Student: What surface does this nanobody cover? The target is a pentatricopeptide repeat-containing protein from Sapindales, possibly just one domain.

Target sequence: MSMVGDGFVVFSAILRRGFNLDVMTFTHLIKGLFTKGRPMEATRLLNKMIVFGCRPDVVTFATLIHGLCRSDNPIVALELHEHVVNGNSKYGVTCKPNIVWYGSIIDGLCKDGFTDKAKELFSKMKGNGCW

Starting nanobody: QVQLVESGGGLVQAGGSLRLSCAASGRTSKVVLMGWFRQAPGKEREFVAAILLQLEITYYADSVKGRFTISRDNAKNTVYLQMNSLKPEDTAVYYCAASRTSFKIGSPSNYQYWGQGTQVTVSS

In silico complex, binder last:
Amino acid sequence: MSMVGDGFVVFSAILRRGFNLDVMTFTHLIKGLFTKGRPMEATRLLNKMIVFGCRPDVVTFATLIHGLCRSDNPIVALELHEHVVNGNSKYGVTCKPNIVWYGSIIDGLCKDGFTDKAKELFSKMKGNGCW
Amino acid sequence: QVQLVESGGGLVQAGGSLRLSCAASGRTSKVVLMGWFRQAPGKEREFVAAILLQLEITYYADSVKGRFTISRDNAKNTVYLQMNSLKPEDTAVYYCAASRTSFKIGSPSNYQYWGQGTQVTVSS
Repeated sequence: MSMVGDGFVVFSAILRRGFNLDVMTFTHLIKGLFTKGRPMEATRLLNKMIVFGCRPDVVTFATLIHGLCRSDNPIVALELHEHVVNGNSKYGVTCKPNIVWYGSIIDGLCKDGFTDKAKELFSKMKGNGCW
Repeated sequence: QVQLVESGGGLVQAGGSLRLSCAASGRTSKVVLMGWFRQAPGKEREFVAAILLQLEITYYADSVKGRFTISRDNAKNTVYLQMNSLKPEDTAVYYCAASRTSFKIGSPSNYQYWGQGTQVTVSS
């Protein structure tokens, strides 16, 4: 049993001992949960991060986007992307995606047969100056 | 390949509450969105609420905001609709629906799977 495989349990233990967590620590735990095939727990940890007042950054969201796409959840990744870039985010921030971020979602959409949506997103990427 | 089974409908007085449940079974791995529509006699099926299962982001029709809450079970593919402060105009057959996409959340045509419906009747 690895510390990464039990990221939610480790998170709870850290809080019970009064330790503060920062953005980098939350992002590492989220990545670990995706690596262990636990995408629901990874996305729930994002919500915990926000509740505890730790604001996700572009690295946090890129980690989530990549993990969701690799766990066969490109539609969910697209929805997260829309919430982060449109400024009406429950996460309290907006971020500018990078080319890897867009590429992950576009590739996932294509593999699932949503080519029209992938083309739409590719056009948005070019319009935002992300090559 | 996905079956949706609603429960929790019934008769309730105006101002009362009901909780609807929708259990999904079958090949649910690609279902990203679950929600509720309703249809009163002589009217078109209308959007009520939906939840994006993985992110737990919720959407509501304006007519139910503040009164209805959609949620999901942590351990099961079950979605709940808590209906508070019910009004006679909420009387309808409530249908659970599920979709592989979230592109047009309020449109019935974008949902691939539907339950049989459960009757909700709100008396004056």

Tutor: It covers a mostly helical face running from Pro39 and Arg44 across Ile75, Val76 and Glu79 to Phe114 and Lys117. All structures and binding outcomes here are computed, not measured. Numbering is sequential along each chain, including the nanobody.

Student: How would Gln54→Thr/Ser102→Val/Phe103→Asp in the binder change the interaction?

Tutor: It is predicted to weaken it. In CDR2, Thr54 loses glutamine's contacts with the target's Pro39, Met40 and Leu68. In CDR3, Val102 cannot hydrogen-bond to Glu79, and Asp103 trades aromatic packing against Ile75, Phe114 and Lys117 for a salt bridge to Lys117. Any of these could contribute.

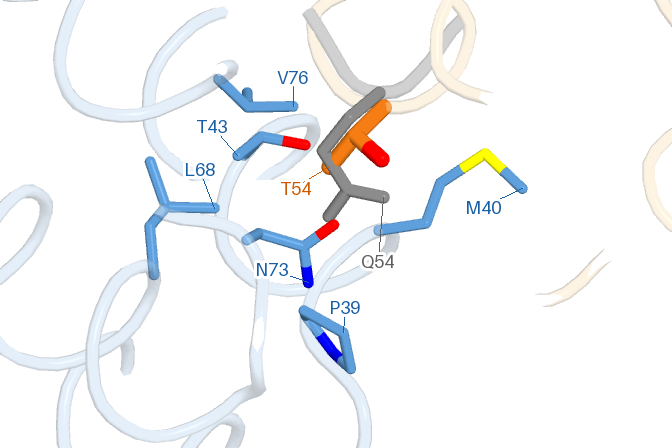
Gln54→Thr near the target's Pro39, Met40 and Val76, with the old side chain gray, the new one orange and target residues blue. Throughout, dashed lines are the polar contacts of just the one model drawn; a bond that most other predictions lack is treated as absent in the text.

Student: If Ile57→His were the only difference, would binding remain the same?

Tutor: Yes, it is expected to stay about level. Histidine keeps this CDR2 position against the target's His83, adds hydrogen bonds to His83 and Tyr91, and touches Lys90. The extra contacts bring no clear gain, so Ile57 stays.

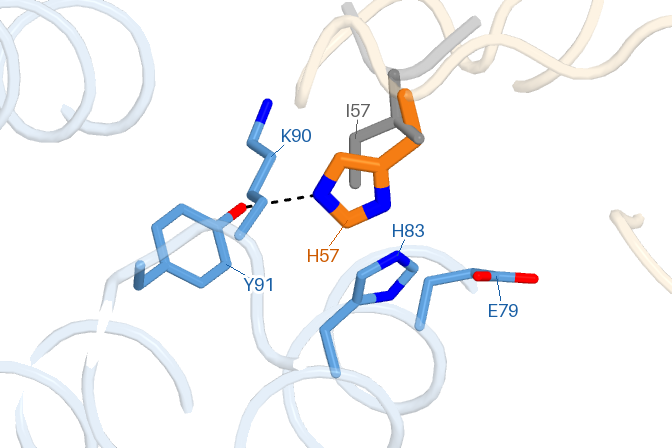
Ile57→His beside the target's His83, Lys90 and Tyr91.

Student: Does Leu55→Gly bring about stronger binding?

Tutor: No, predicted binding weakens sharply, and the variant cannot be placed reliably. Leucine rests against the target's Thr43, Val76, Glu79 and Leu80. Glycine probably leaves a gap there and loosens CDR2.

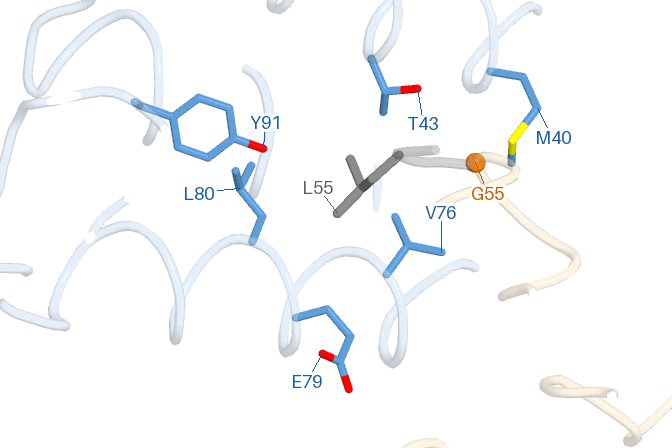
Leu55→Gly among the target's Thr43, Val76, Glu79 and Leu80.

Student: How would Ser109→Glu affect the interaction?

Tutor: It likely wouldn't change it. Neither residue at this CDR3 position makes lasting contact with the target, so the starting design stands.

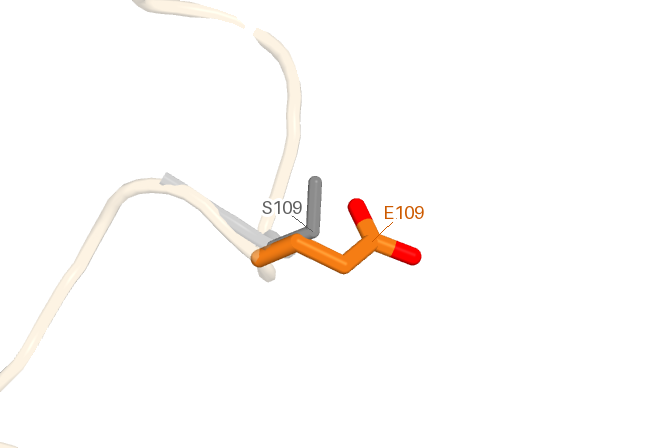
Ser109→Glu, with no target residue close enough to draw.

Student: With Arg100→Val/Ser102→Gln/Phe103→Ile in CDR3, would binding remain the same?

Tutor: No, it is predicted to fall steeply, with no dependable binding arrangement. Arg100 only grazes the target's Ile75, whereas Ser102 hydrogen-bonds to Glu79 and Phe103 lies against Ile75, Phe114 and Lys117. Disturbing those two seems the likelier cause.

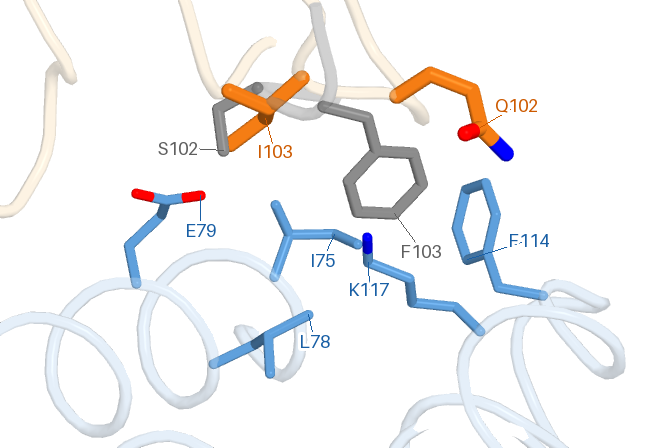
Phe103→Ile and Ser102→Gln laid onto the earlier pose, near the target's Ile75, Glu79 and Phe114.

Student: Does Lys30→Arg/Gln54→Met/Arg100→Ile strengthen binding?

Tutor: Yes, stronger binding is predicted, and this becomes the working design. Arg30 in CDR1 keeps the salt bridges to the target's Asp72 and Asp112, and Ile100 still just brushes Ile75. Met54 gives up a hydrogen bond to the Pro39 backbone but nestles against Pro39, Met40, Leu68, Asn73 and Val76. That largely nonpolar patch plausibly suits methionine, though no substitution can take sole credit.

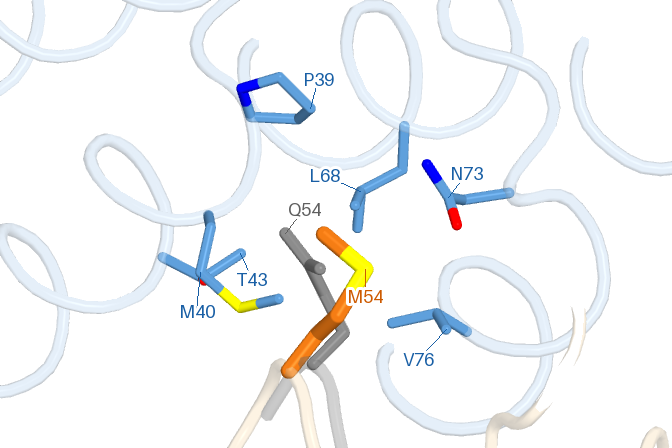
Gln54→Met among the target's Pro39, Met40, Leu68 and Val76.

Student: What would Val32→Trp/Met54→Ile/Ile57→Thr do to the interaction?

Tutor: It would greatly weaken it in the model, leaving the placement uncertain. Tryptophan may be too large where Val32 in CDR1 meets the target's Ile75 and Val76. Branched Ile54 may fit worse than methionine, and Thr57 offers His83 less surface.

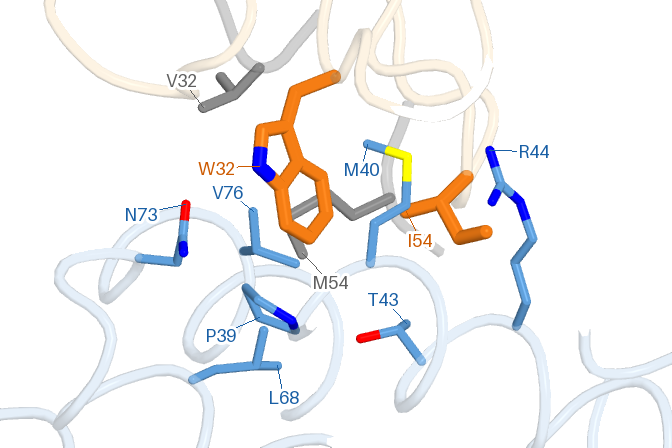
Met54→Ile and Val32→Trp, with the target's Met40, Leu68 and Val76.

Student: If Leu55→Lys/Tyr59→Arg/Ser102→Tyr were the only differences, would binding hold steady?

Tutor: No, a large decrease is predicted, and the nanobody sits differently. Lys55 forms salt bridges to the target's Glu79 and Glu82, and Arg59 in CDR2 pairs with Asp112. But leucine's packing against Thr43, Val76 and Leu80 is gone, as are the hydrogen bonds from Tyr59 to Glu79 and His83 and from Ser102 to Glu79. The new charge pairs apparently cannot compensate.

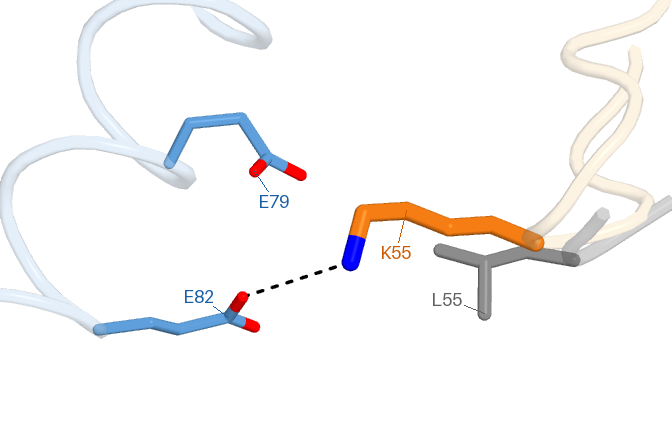
Leu55→Lys near the target's Glu79 and Glu82, with the old binder laid onto the new pose.

Student: Does Met54→Asp/Ser102→Arg/Phe103→Gln give stronger binding?

Tutor: No, modelled binding is far weaker, and no convincing pose emerges. Aspartate would bring charge into the patch around the target's Met40 and Leu68, which is probably costly. The small Glu79 partner at 102 and the ring at 103 disappear too.

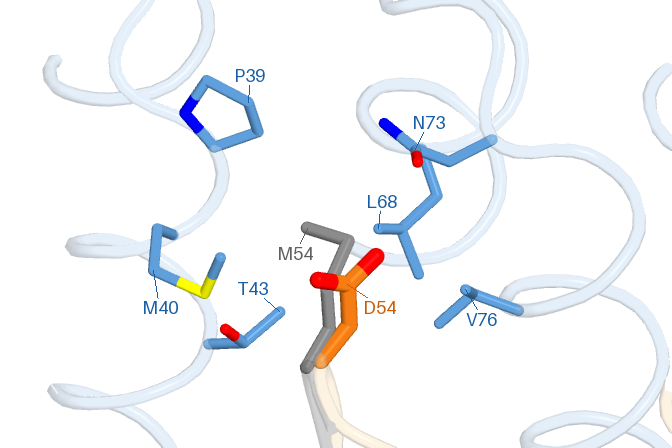
Met54→Asp laid onto the earlier pose, near the target's Met40, Leu68 and Val76.

Student: How would Met54→Trp alone change the interaction?

Tutor: It is predicted to strengthen it, making this the working design. Tryptophan keeps methionine's packing partners and also lies against the target's Thr43, though the backbone hydrogen bond there is lost. Its broad ring probably covers the patch more fully. Nearby, the binder's Leu53 backbone bonds to Arg44 and Glu56 to Asn47. Leu55 exchanges Thr43 and Val76 for Glu79, and Val32 loses Val76.

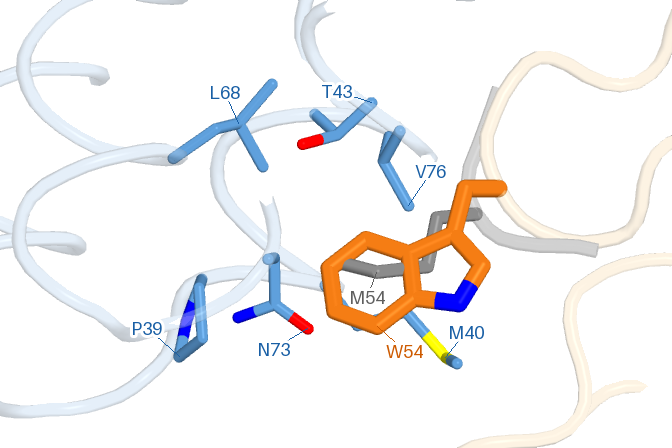
Met54→Trp among the target's Pro39, Met40, Thr43, Leu68 and Val76.

Student: Would binding stay the same with Val32→Arg/Leu53→Trp/Ile57→Ser?

Tutor: No, it is expected to drop heavily. Arg32 leaves the target's Ile75 and scarcely reaches Glu79, Trp53 loses the backbone bond to Arg44, and Ser57 loses His83 and Lys90. The binder's Arg30 salt bridges also vanish, suggesting broad disruption.

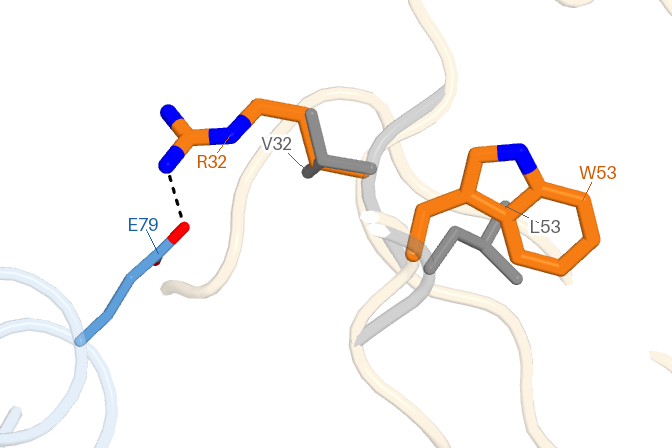
Val32→Arg and Leu53→Trp with the target's Glu79, the old binder laid onto the new pose.

Student: Does Trp54→Ser bring about stronger binding?

Tutor: No, predicted binding is much weaker, without a trustworthy pose. Small, polar serine presumably cannot cover the target's Pro39, Met40, Leu68 and Val76. As a lone substitution, it shows how much depends on this position.

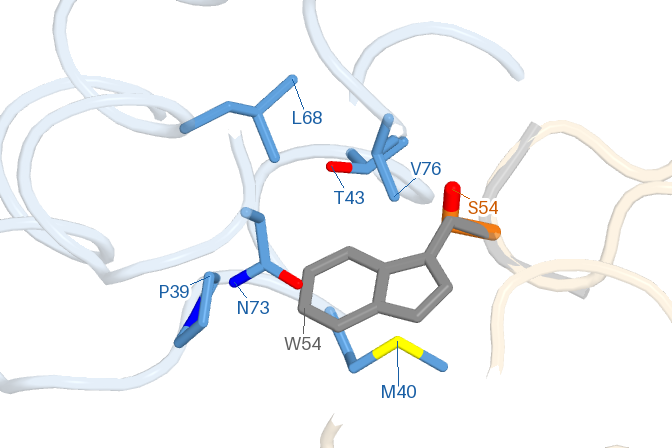
Trp54→Ser near the target's Pro39, Met40, Leu68 and Val76.

Student: How would Arg30→Lys/Leu52→Lys/Asn110→Glu change things?

Tutor: It is predicted to strengthen binding, and all three enter the working design. Lys30 keeps the salt bridge to the target's Asp72 and bonds to its backbone, but loses Asp112. Lys52 in CDR2 lies against Glu79 as leucine does; its charge may help, though no salt bridge appears. Position 110 in CDR3 stays clear of the target, and framework Asn74 loses its hydrogen bond to Arg44. These contacts don't clearly explain the gain.

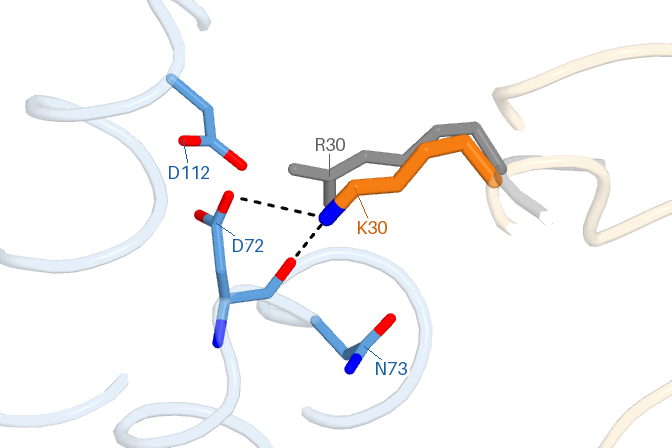
Arg30→Lys near the target's Asp72, Asn73 and Asp112.

Student: If Leu53→Val were the only difference, would binding remain the same?

Tutor: Yes, about the same is predicted. The bond to the target's Arg44 uses the binder's backbone, which valine preserves. Asn74 regains contact with Arg44 without clear benefit, and Leu53 stays.

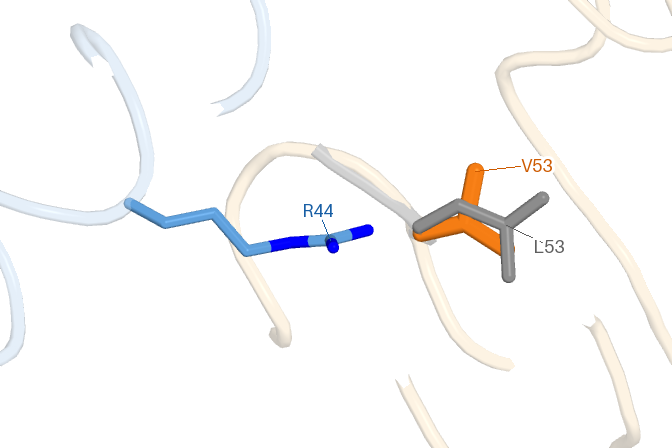
Leu53→Val beside the target's Arg44.

Student: Does Lys104→Arg/Gly106→Arg/Ser109→Glu strengthen binding?

Tutor: No, predicted binding roughly matches the working design, which is kept. None of these CDR3 positions engages the target consistently, before or after.

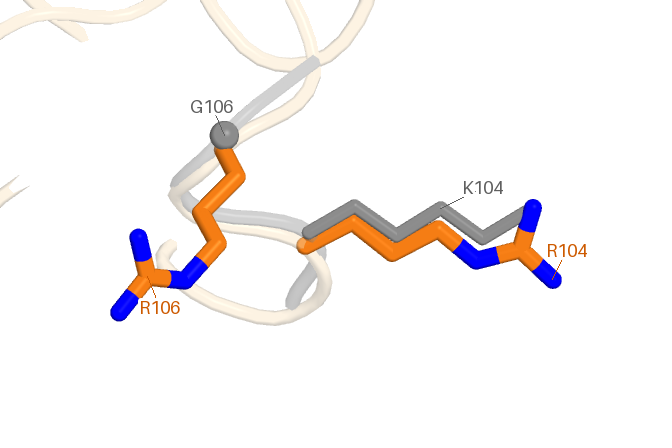
Lys104→Arg and Gly106→Arg, with no target residue close enough to draw.

Student: Which design comes out best?

Tutor: The one carrying Leu52→Lys/Gln54→Trp/Arg100→Ile/Asn110→Glu relative to the start. Its interface is confidently modelled and its predicted binding is far stronger.

Final nanobody: QVQLVESGGGLVQAGGSLRLSCAASGRTSKVVLMGWFRQAPGKEREFVAAIKLWLEITYYADSVKGRFTISRDNAKNTVYLQMNSLKPEDTAVYYCAASITSFKIGSPSEYQYWGQGTQVTVSS

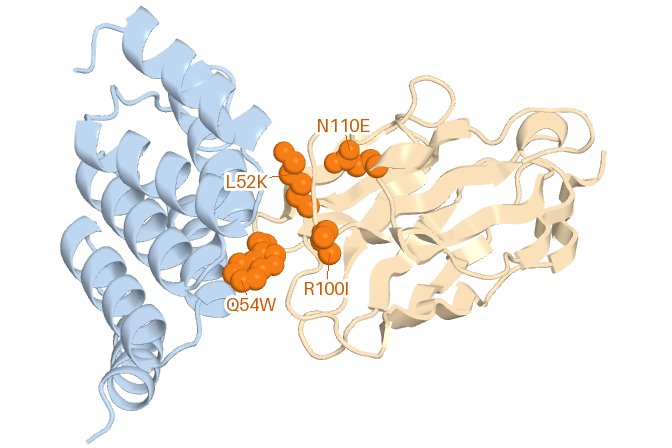
The final complex, with the target pale blue, the binder pale orange and side chains that differ from the start as orange spheres.

Student: So what does this target want from a binder?

Tutor: The predictions favor a large hydrophobic residue at binder position 54, with tryptophan the best tried, and leucine at 55 against the target's Glu79 and Leu80. With less certainty, since they change only in combinations, they favor Val32 on Ile75, Phe103 against Ile75 and Phe114, a positive residue at 30 for Asp72, and Ser102 and Tyr59 hydrogen-bonding to Glu79 and His83 respectively. Position 53 tolerates valine and 57 histidine, while 104, 106 and 109 appear to matter little. The predictions argue against shrinking 54 or 55, and against trading nonpolar packing for salt bridges.